# Mutating a minibinder against a DUF1643 protein

The starting design was a 68-residue minibinder that laid its β-strands against the helices of a DUF1643 domain-containing protein from Eubacteriales.

Target sequence: MRNYNWGITTNVYEGDDIHKRFVLGVSGNNPLICFGINPSTANNQYADKTLHMVEKIANLNGYDGWLMLNIYPQRTTDPNGLDQIRNEEWHIQNLQHITTILKCGNLSLWAAWGKPIMTREYLVECLGDINDLAIKYSCRWIAFGKEEGEIINCVTVEGHPRHPSRLPLASRYIGYEVAHYFR

Starting binder: MSERTRELLRRLARRGVRVVHETEDFVAVETPNGRVVLIPLGPDDEELSEEEARRRYRRVVRVARRRR

This is the structural model for those sequences.
Amino acid sequence: MRNYNWGITTNVYEGDDIHKRFVLGVSGNNPLICFGINPSTANNQYADKTLHMVEKIANLNGYDGWLMLNIYPQRTTDPNGLDQIRNEEWHIQNLQHITTILKCGNLSLWAAWGKPIMTREYLVECLGDINDLAIKYSCRWIAFGKEEGEIINCVTVEGHPRHPSRLPLASRYIGYEVAHYFR
Amino acid sequence: MSERTRELLRRLARRGVRVVHETEDFVAVETPNGRVVLIPLGPDDEELSEEEARRRYRRVVRVARRRR
């Protein structure tokens, strides 16, 4: 059991305390699966706010748990601190953890990485591998955004899904297509 | 592993791509420039389509051509 600011308590953790994290969250029979870029090492309000928003959005949308997964498992203060060269062993380990979770099948995967997916060329390559697993296990991408009339505004101008810390609690979701990254 | 997946791996091997990890769920291959690409495995009795085999081949080749 791990405790965070904002009164968040988690019972799922895979990773180490220094270099990498693969899974963080609250177990459930129907968990909401969220993909961010990478885990933070920052002891700051934004990291804990991200977990708070994920938990609140999951609860408001009828999920009884949530799991934060990552495009890449390296712990940094922000994505600009990611290594220039991908650690292939860490990438394989990340895919193994993602596989274990996605094999339940037919899960909704919340795309939540934002524009920072462009910070390193290899992040899109990571997403490509993750997407092939999502296809294999019949999982579907969704993105959350503010409802504005008949439209749910879930993407940036460049088509990136929004990060949880930038969403209102009343956010709604729609299907999200990751294919635009692989042209 | 399906026969089309085996053929895909043989074609990739001719380009210097080697298997570095294998589970029941996927194979990880490594390109000559040291980058890993995941190839998911389907049930043994399910053939990989020609279209999907081509897509996977092209993706691995694309990764192998990147500089770094």

Binder H21, F26, A28, V36 and L38 covered a largely hydrophobic patch around target I92, L95 and L133. Nearby, binder D25 paired with target K103, while several binder arginines faced the acidic E121, E125, D129 and D132. Throughout, residues numbered above 68 belong to the target, and all mutations are in the binder.

Every structure and binding outcome here came from a prediction model, not from an experiment.

## Round 1: D25→Q

D25→Q ranked far worse than the start. The loop aspartate had formed a salt bridge with target K103, hydrogen-bonded to Y137 and, through the backbone, to K136, and rested on T99. With glutamine, the model could not place the binder reliably. Losing the negative charge beside two lysines may have contributed, as may the extra length.

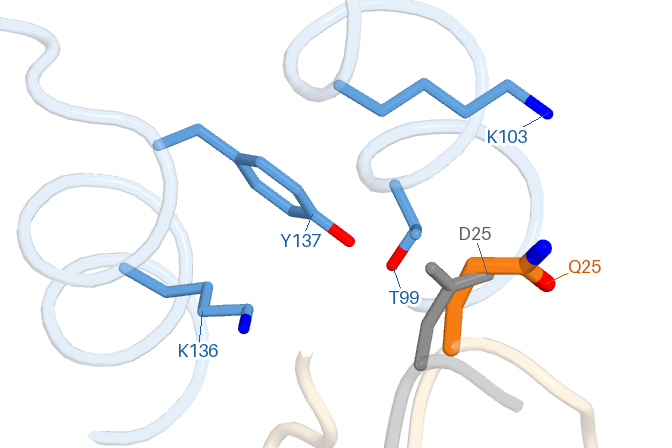
D25→Q near target T99, K103, K136 and Y137, with the old side chain gray, the new one orange and target residues blue. Here and below, any dashes link polar atoms that lie close in one sampled model; the description keeps to bonds found in a majority of the models.

## Round 2: L38→M and R66→K

Together, L38→M and R66→K were far inferior by the score. On the third strand, methionine kept leucine's contacts with target L95, D129 and L133. Lysine, near the binder's C-terminus, kept the salt bridges to E121 and E125 but no longer lay against E121. Such small differences do not explain the drop.

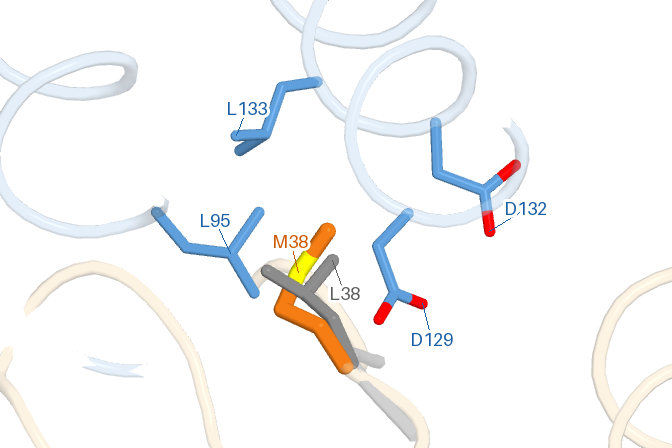
L38→M with target L95, D129, D132 and L133.

## Round 3: R66→H

R66→H ranked about level with the running best, which stayed in place. Histidine touched and hydrogen-bonded to target E121, giving up both of arginine's salt bridges. Those ion pairs therefore seemed dispensable, perhaps because water competes well for charges at an interface's edge.

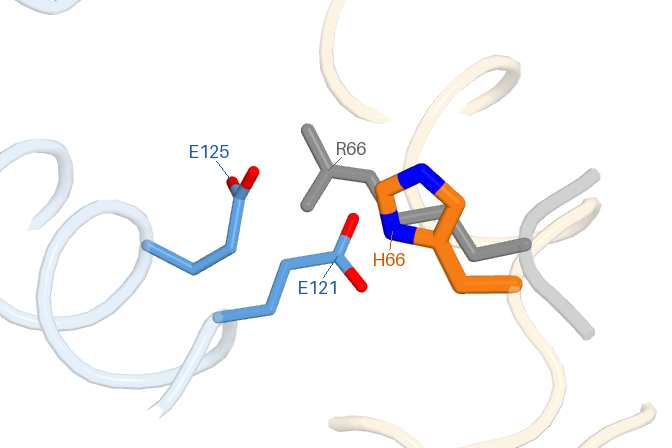
R66→H beside target E121 and E125.

## Round 4: V63→K

The design ranked far worse with V63→K. Valine, in the second helix, had only grazed target E125. A lysine might have paired with that glutamate, yet no dependable binding arrangement emerged. The long, charged side chain may have disturbed the binder's own packing.

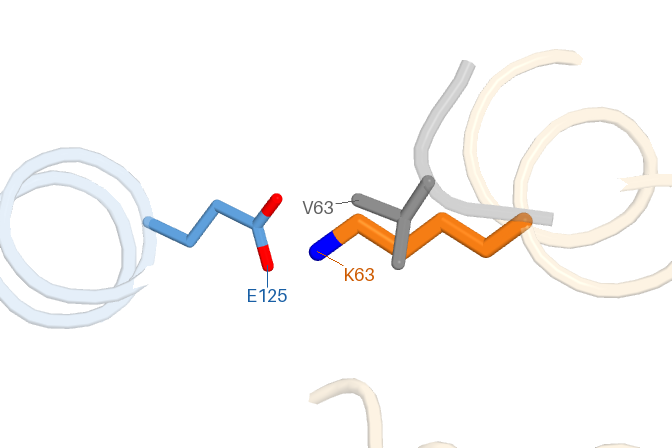
V63→K next to target E125.

## Round 5: L41→W

L41→W was inferior by the score. This loop position held target K136 through a backbone hydrogen bond both before and after, so the large ring added no contact. Elsewhere, binder R66 lost its salt bridge to E121, a weak explanation given round 3.

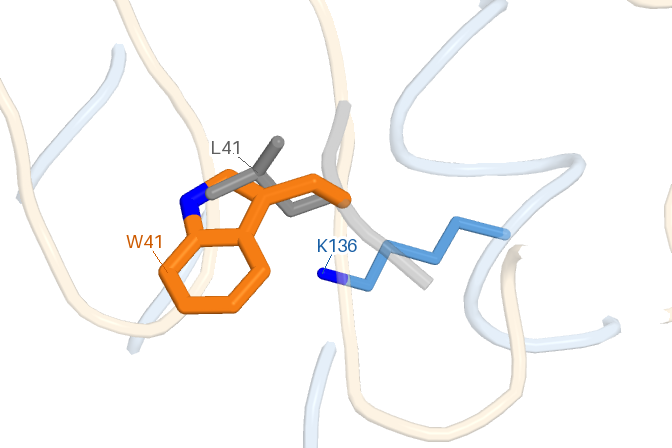
L41→W near target K136.

## Round 6: F26→M and R55→P

Combining F26→M with R55→P ranked far worse. F26, on the second strand, had lain against target L95 and Q96, and R55 had paired with D132. The variant's position on the target was uncertain. Methionine lacks a flat aromatic face and proline tends to break helices, so either could have been responsible.

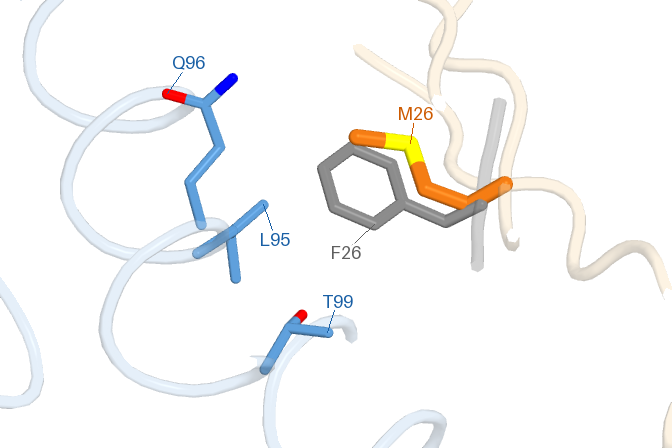
F26→M, laid onto the earlier design's pose, with target L95, Q96 and T99.

## Round 7: L38→V and R66→N

L38→V with R66→N left the ranking essentially unchanged and was not kept. Valine retained target L95 and D129 but fell short of L133, which binder P40 now touched, possibly compensating. Asparagine replaced two salt bridges with a hydrogen bond to E125, again suggesting that position 66 did not need a charge.

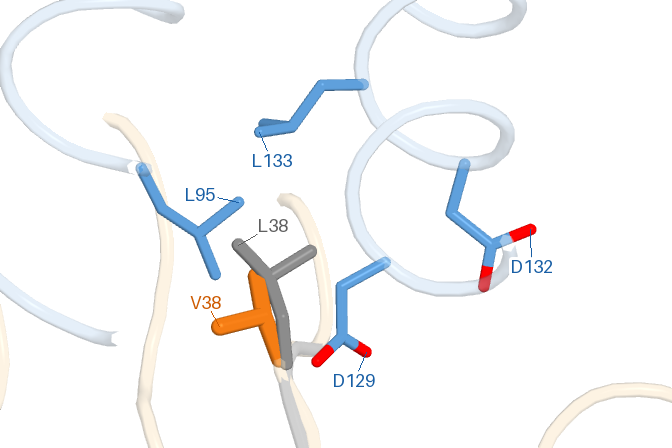
L38→V among target L95, D129, D132 and L133.

## Round 8: D25→E and R35→K

Although both preserved charge, D25→E and R35→K together were far inferior by the score. Glutamate kept the contacts with target T99, K103 and K136 but lost the hydrogen bond to Y137. Lysine, on the third strand, still paired with E125. Alongside round 1, this hinted that aspartate's short reach mattered, though the pair was not separated.

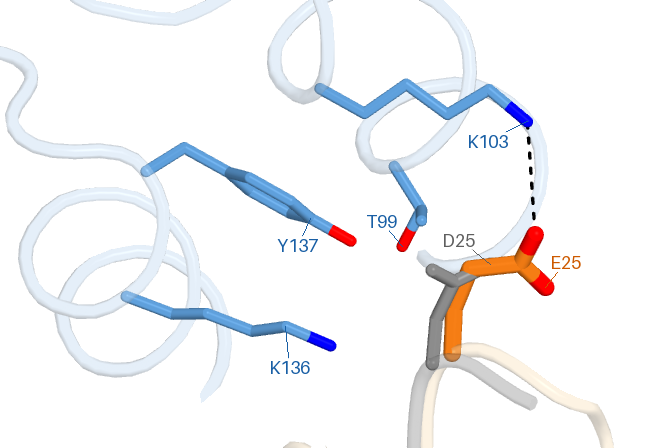
D25→E with target T99, K103, K136 and Y137.

## Round 9: R35→L and R55→K

The pair R35→L and R55→K ranked about the same as the running best and was set aside. Leucine gave up the salt bridge to target E125 and only brushed E88, while lysine made no lasting contact in place of the bridge to D132. Two shifts may have offset these losses: binder R62 paired with E125, and binder E52 no longer sat near the like-charged D132.

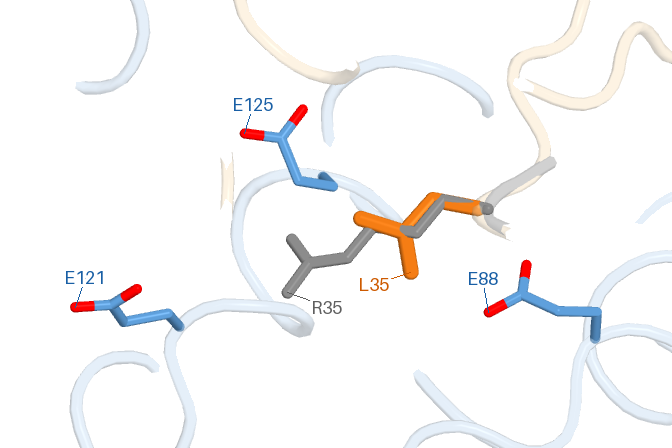
R35→L near target E88, E121 and E125.

## Round 10: E7→R and L38→A

E7→R plus L38→A ranked worse. Position 7, in the first helix, had no persistent target contact in either form. Alanine kept the backbone hydrogen bond and packing with D129 but reached neither L95 nor L133, and binder D25 lost its backbone bond to K136. Despite a few new contacts elsewhere, an underfilled hydrophobic patch is a plausible cause.

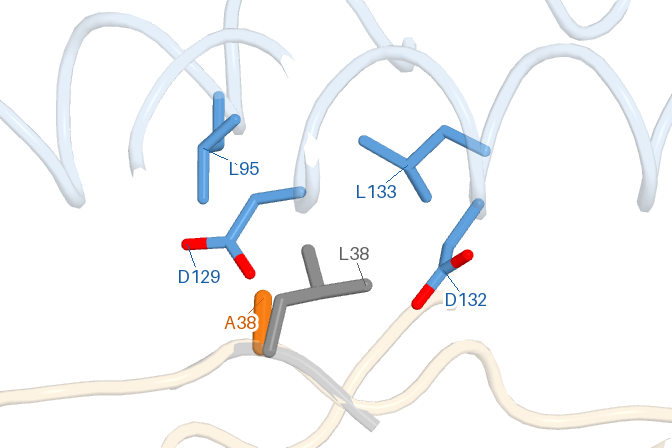
L38→A with target L95, D129, D132 and L133.

## Round 11: V37→A

By the score, V37→A was inferior. Both residues made only glancing contact with target D129, but binder R59 lost its hydrogen bond to the backbone of E125. Valine favors β-strands and may have supported the binder's fold from within, making the effect indirect.

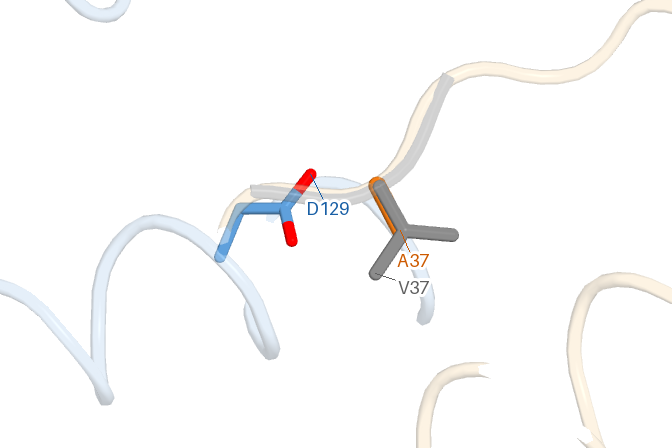
V37→A beside target D129.

## Round 12: H21→F and V36→I

With H21→F and V36→I, the design ranked far worse. H21, on the first strand, had touched target I92 and hydrogen-bonded to Q96. V36 had nestled against E88 and I92, with backbone hydrogen bonds to R86 and E88. The model found no convincing placement for the variant, and this round alone could not say which mutation was responsible.

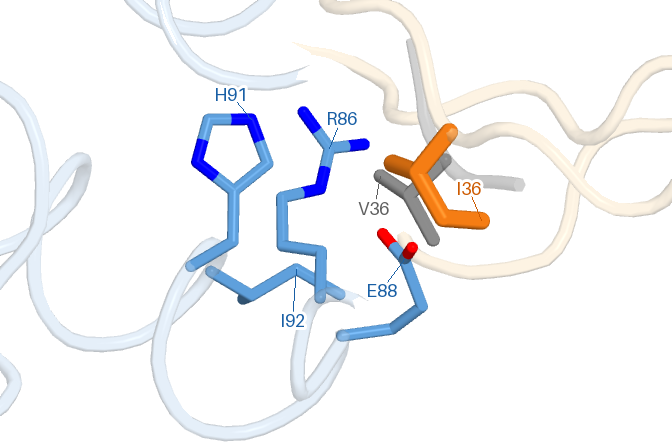
V36→I near target R86, E88, H91 and I92.

## Round 13: H21→F and R55→Y

H21→F paired with R55→Y ranked better and became the running best. Phenylalanine gave up the hydrogen bond to target Q96 and lay against both Q96 and I92, a surface that plausibly suits a nonpolar ring. Tyrosine hydrogen-bonded to D132, binder R56 took over the salt bridge there, and the unfavorable closeness of binder E52 to D132 disappeared.

Neither mutation can take sole credit. Still, F21 was tolerated here, which casts suspicion on V36→I in round 12: its extra carbon may have crowded a close backbone contact.

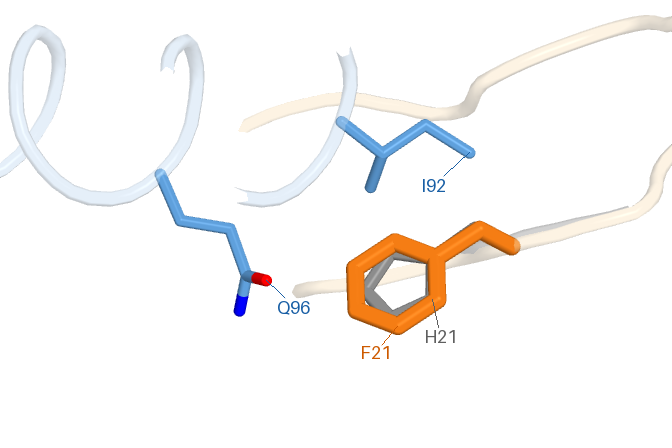
H21→F with target I92 and Q96.

## Round 14: A28→E and L41→K

Added to the new running best, A28→E and L41→K were far inferior by the score. A28, on the second strand, had sat against target I92, and L41 had made its backbone bond to K136. The predicted docking became unreliable. Pressing a carboxylate against isoleucine could be costly, as could bringing two lysines together.

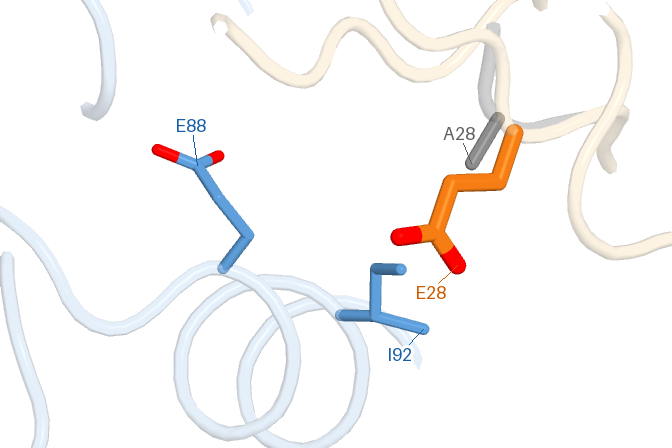
A28→E, laid onto the earlier design's pose, with target E88 and I92.

## Round 15: F26→W

F26→W was superior by the score and was carried forward. Tryptophan kept phenylalanine's contacts with target L95 and Q96, extended to L133 and hydrogen-bonded to T99. Its larger ring and NH donor seem well suited to a hydrophobic patch with a polar rim. Next door, binder D25 lost its T99 contact and backbone bond to K136, instead resting against K136 and Y137.

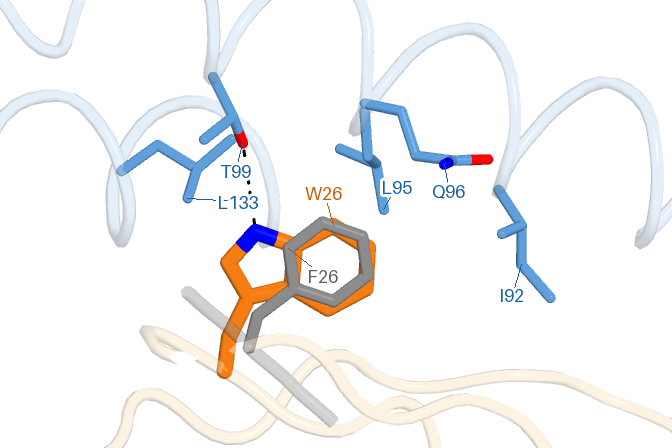
F26→W among target I92, L95, Q96, T99 and L133.

## Round 16: R35→S

R35→S ranked neither better nor worse to any clear degree and was not adopted. Serine lost the salt bridge to target E125 and just skimmed E88, while binder R68 gained a hydrogen bond to the backbone of R86. As in round 9, the bridge appeared expendable, making D25→E the likelier problem in round 8.

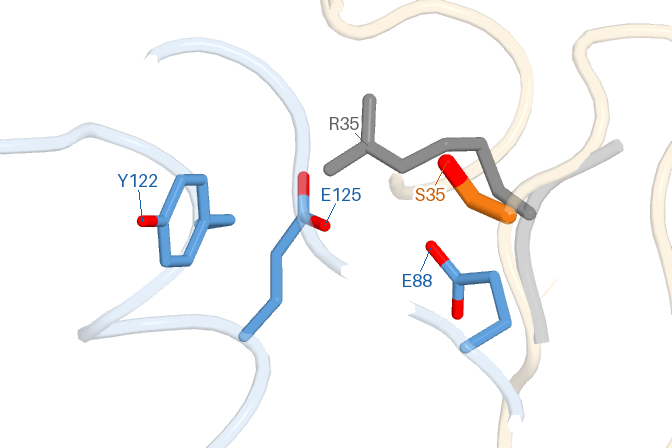
R35→S near target E88, Y122 and E125.

## The final design

The best design overall came from round 15 and carried H21→F, F26→W and R55→Y. It ranked far better than the start, with a confidently predicted interface. Y55 was no longer among its steady contacts, and binder R56 and R59 both paired with target D132.

Final binder: MSERTRELLRRLARRGVRVVFETEDWVAVETPNGRVVLIPLGPDDEELSEEEARYRYRRVVRVARRRR

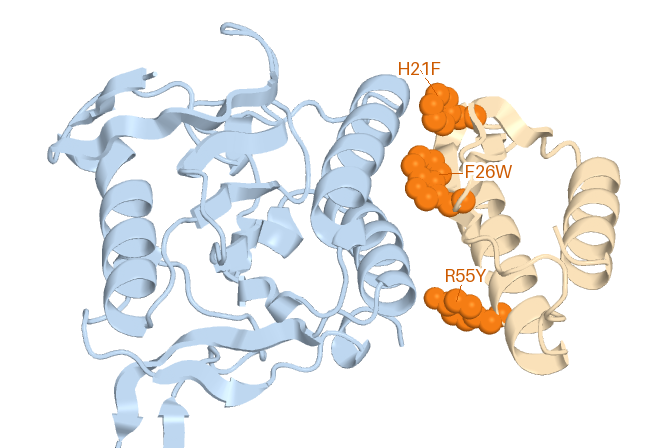
The final complex, with the target pale blue, the binder pale orange and side chains that differ from the start as orange spheres.

## What this target wants from a binder

The predictions favor aromatic side chains over the target's hydrophobic patch. The clearest case is tryptophan at binder position 26, spanning L95, Q96 and L133 while hydrogen-bonding to T99. Phenylalanine at 21, over I92 and Q96, also fits, though it helped only as part of a pair.

Around these rings, the predictions favor a close fit: alanine at 28, valine at 36 and 37, and leucine or perhaps valine at 38, with backbone hydrogen bonds from 36, 38 and 41 holding the binder in place. Position 25 appears to need aspartate, which reaches both target K103 and Y137.

Arginines at 56 and 59 complement the target's acidic D129 and D132, although neither was mutated, while the charges at 35 and 66 look optional. The predictions argue against glutamine at 25, alanine at 37, tryptophan at 41 and lysine at 63. On the weaker evidence of paired mutations, they also discourage glutamate at 25 or 28, methionine at 26, isoleucine at 36, methionine or alanine at 38, lysine at 41 and proline at 55.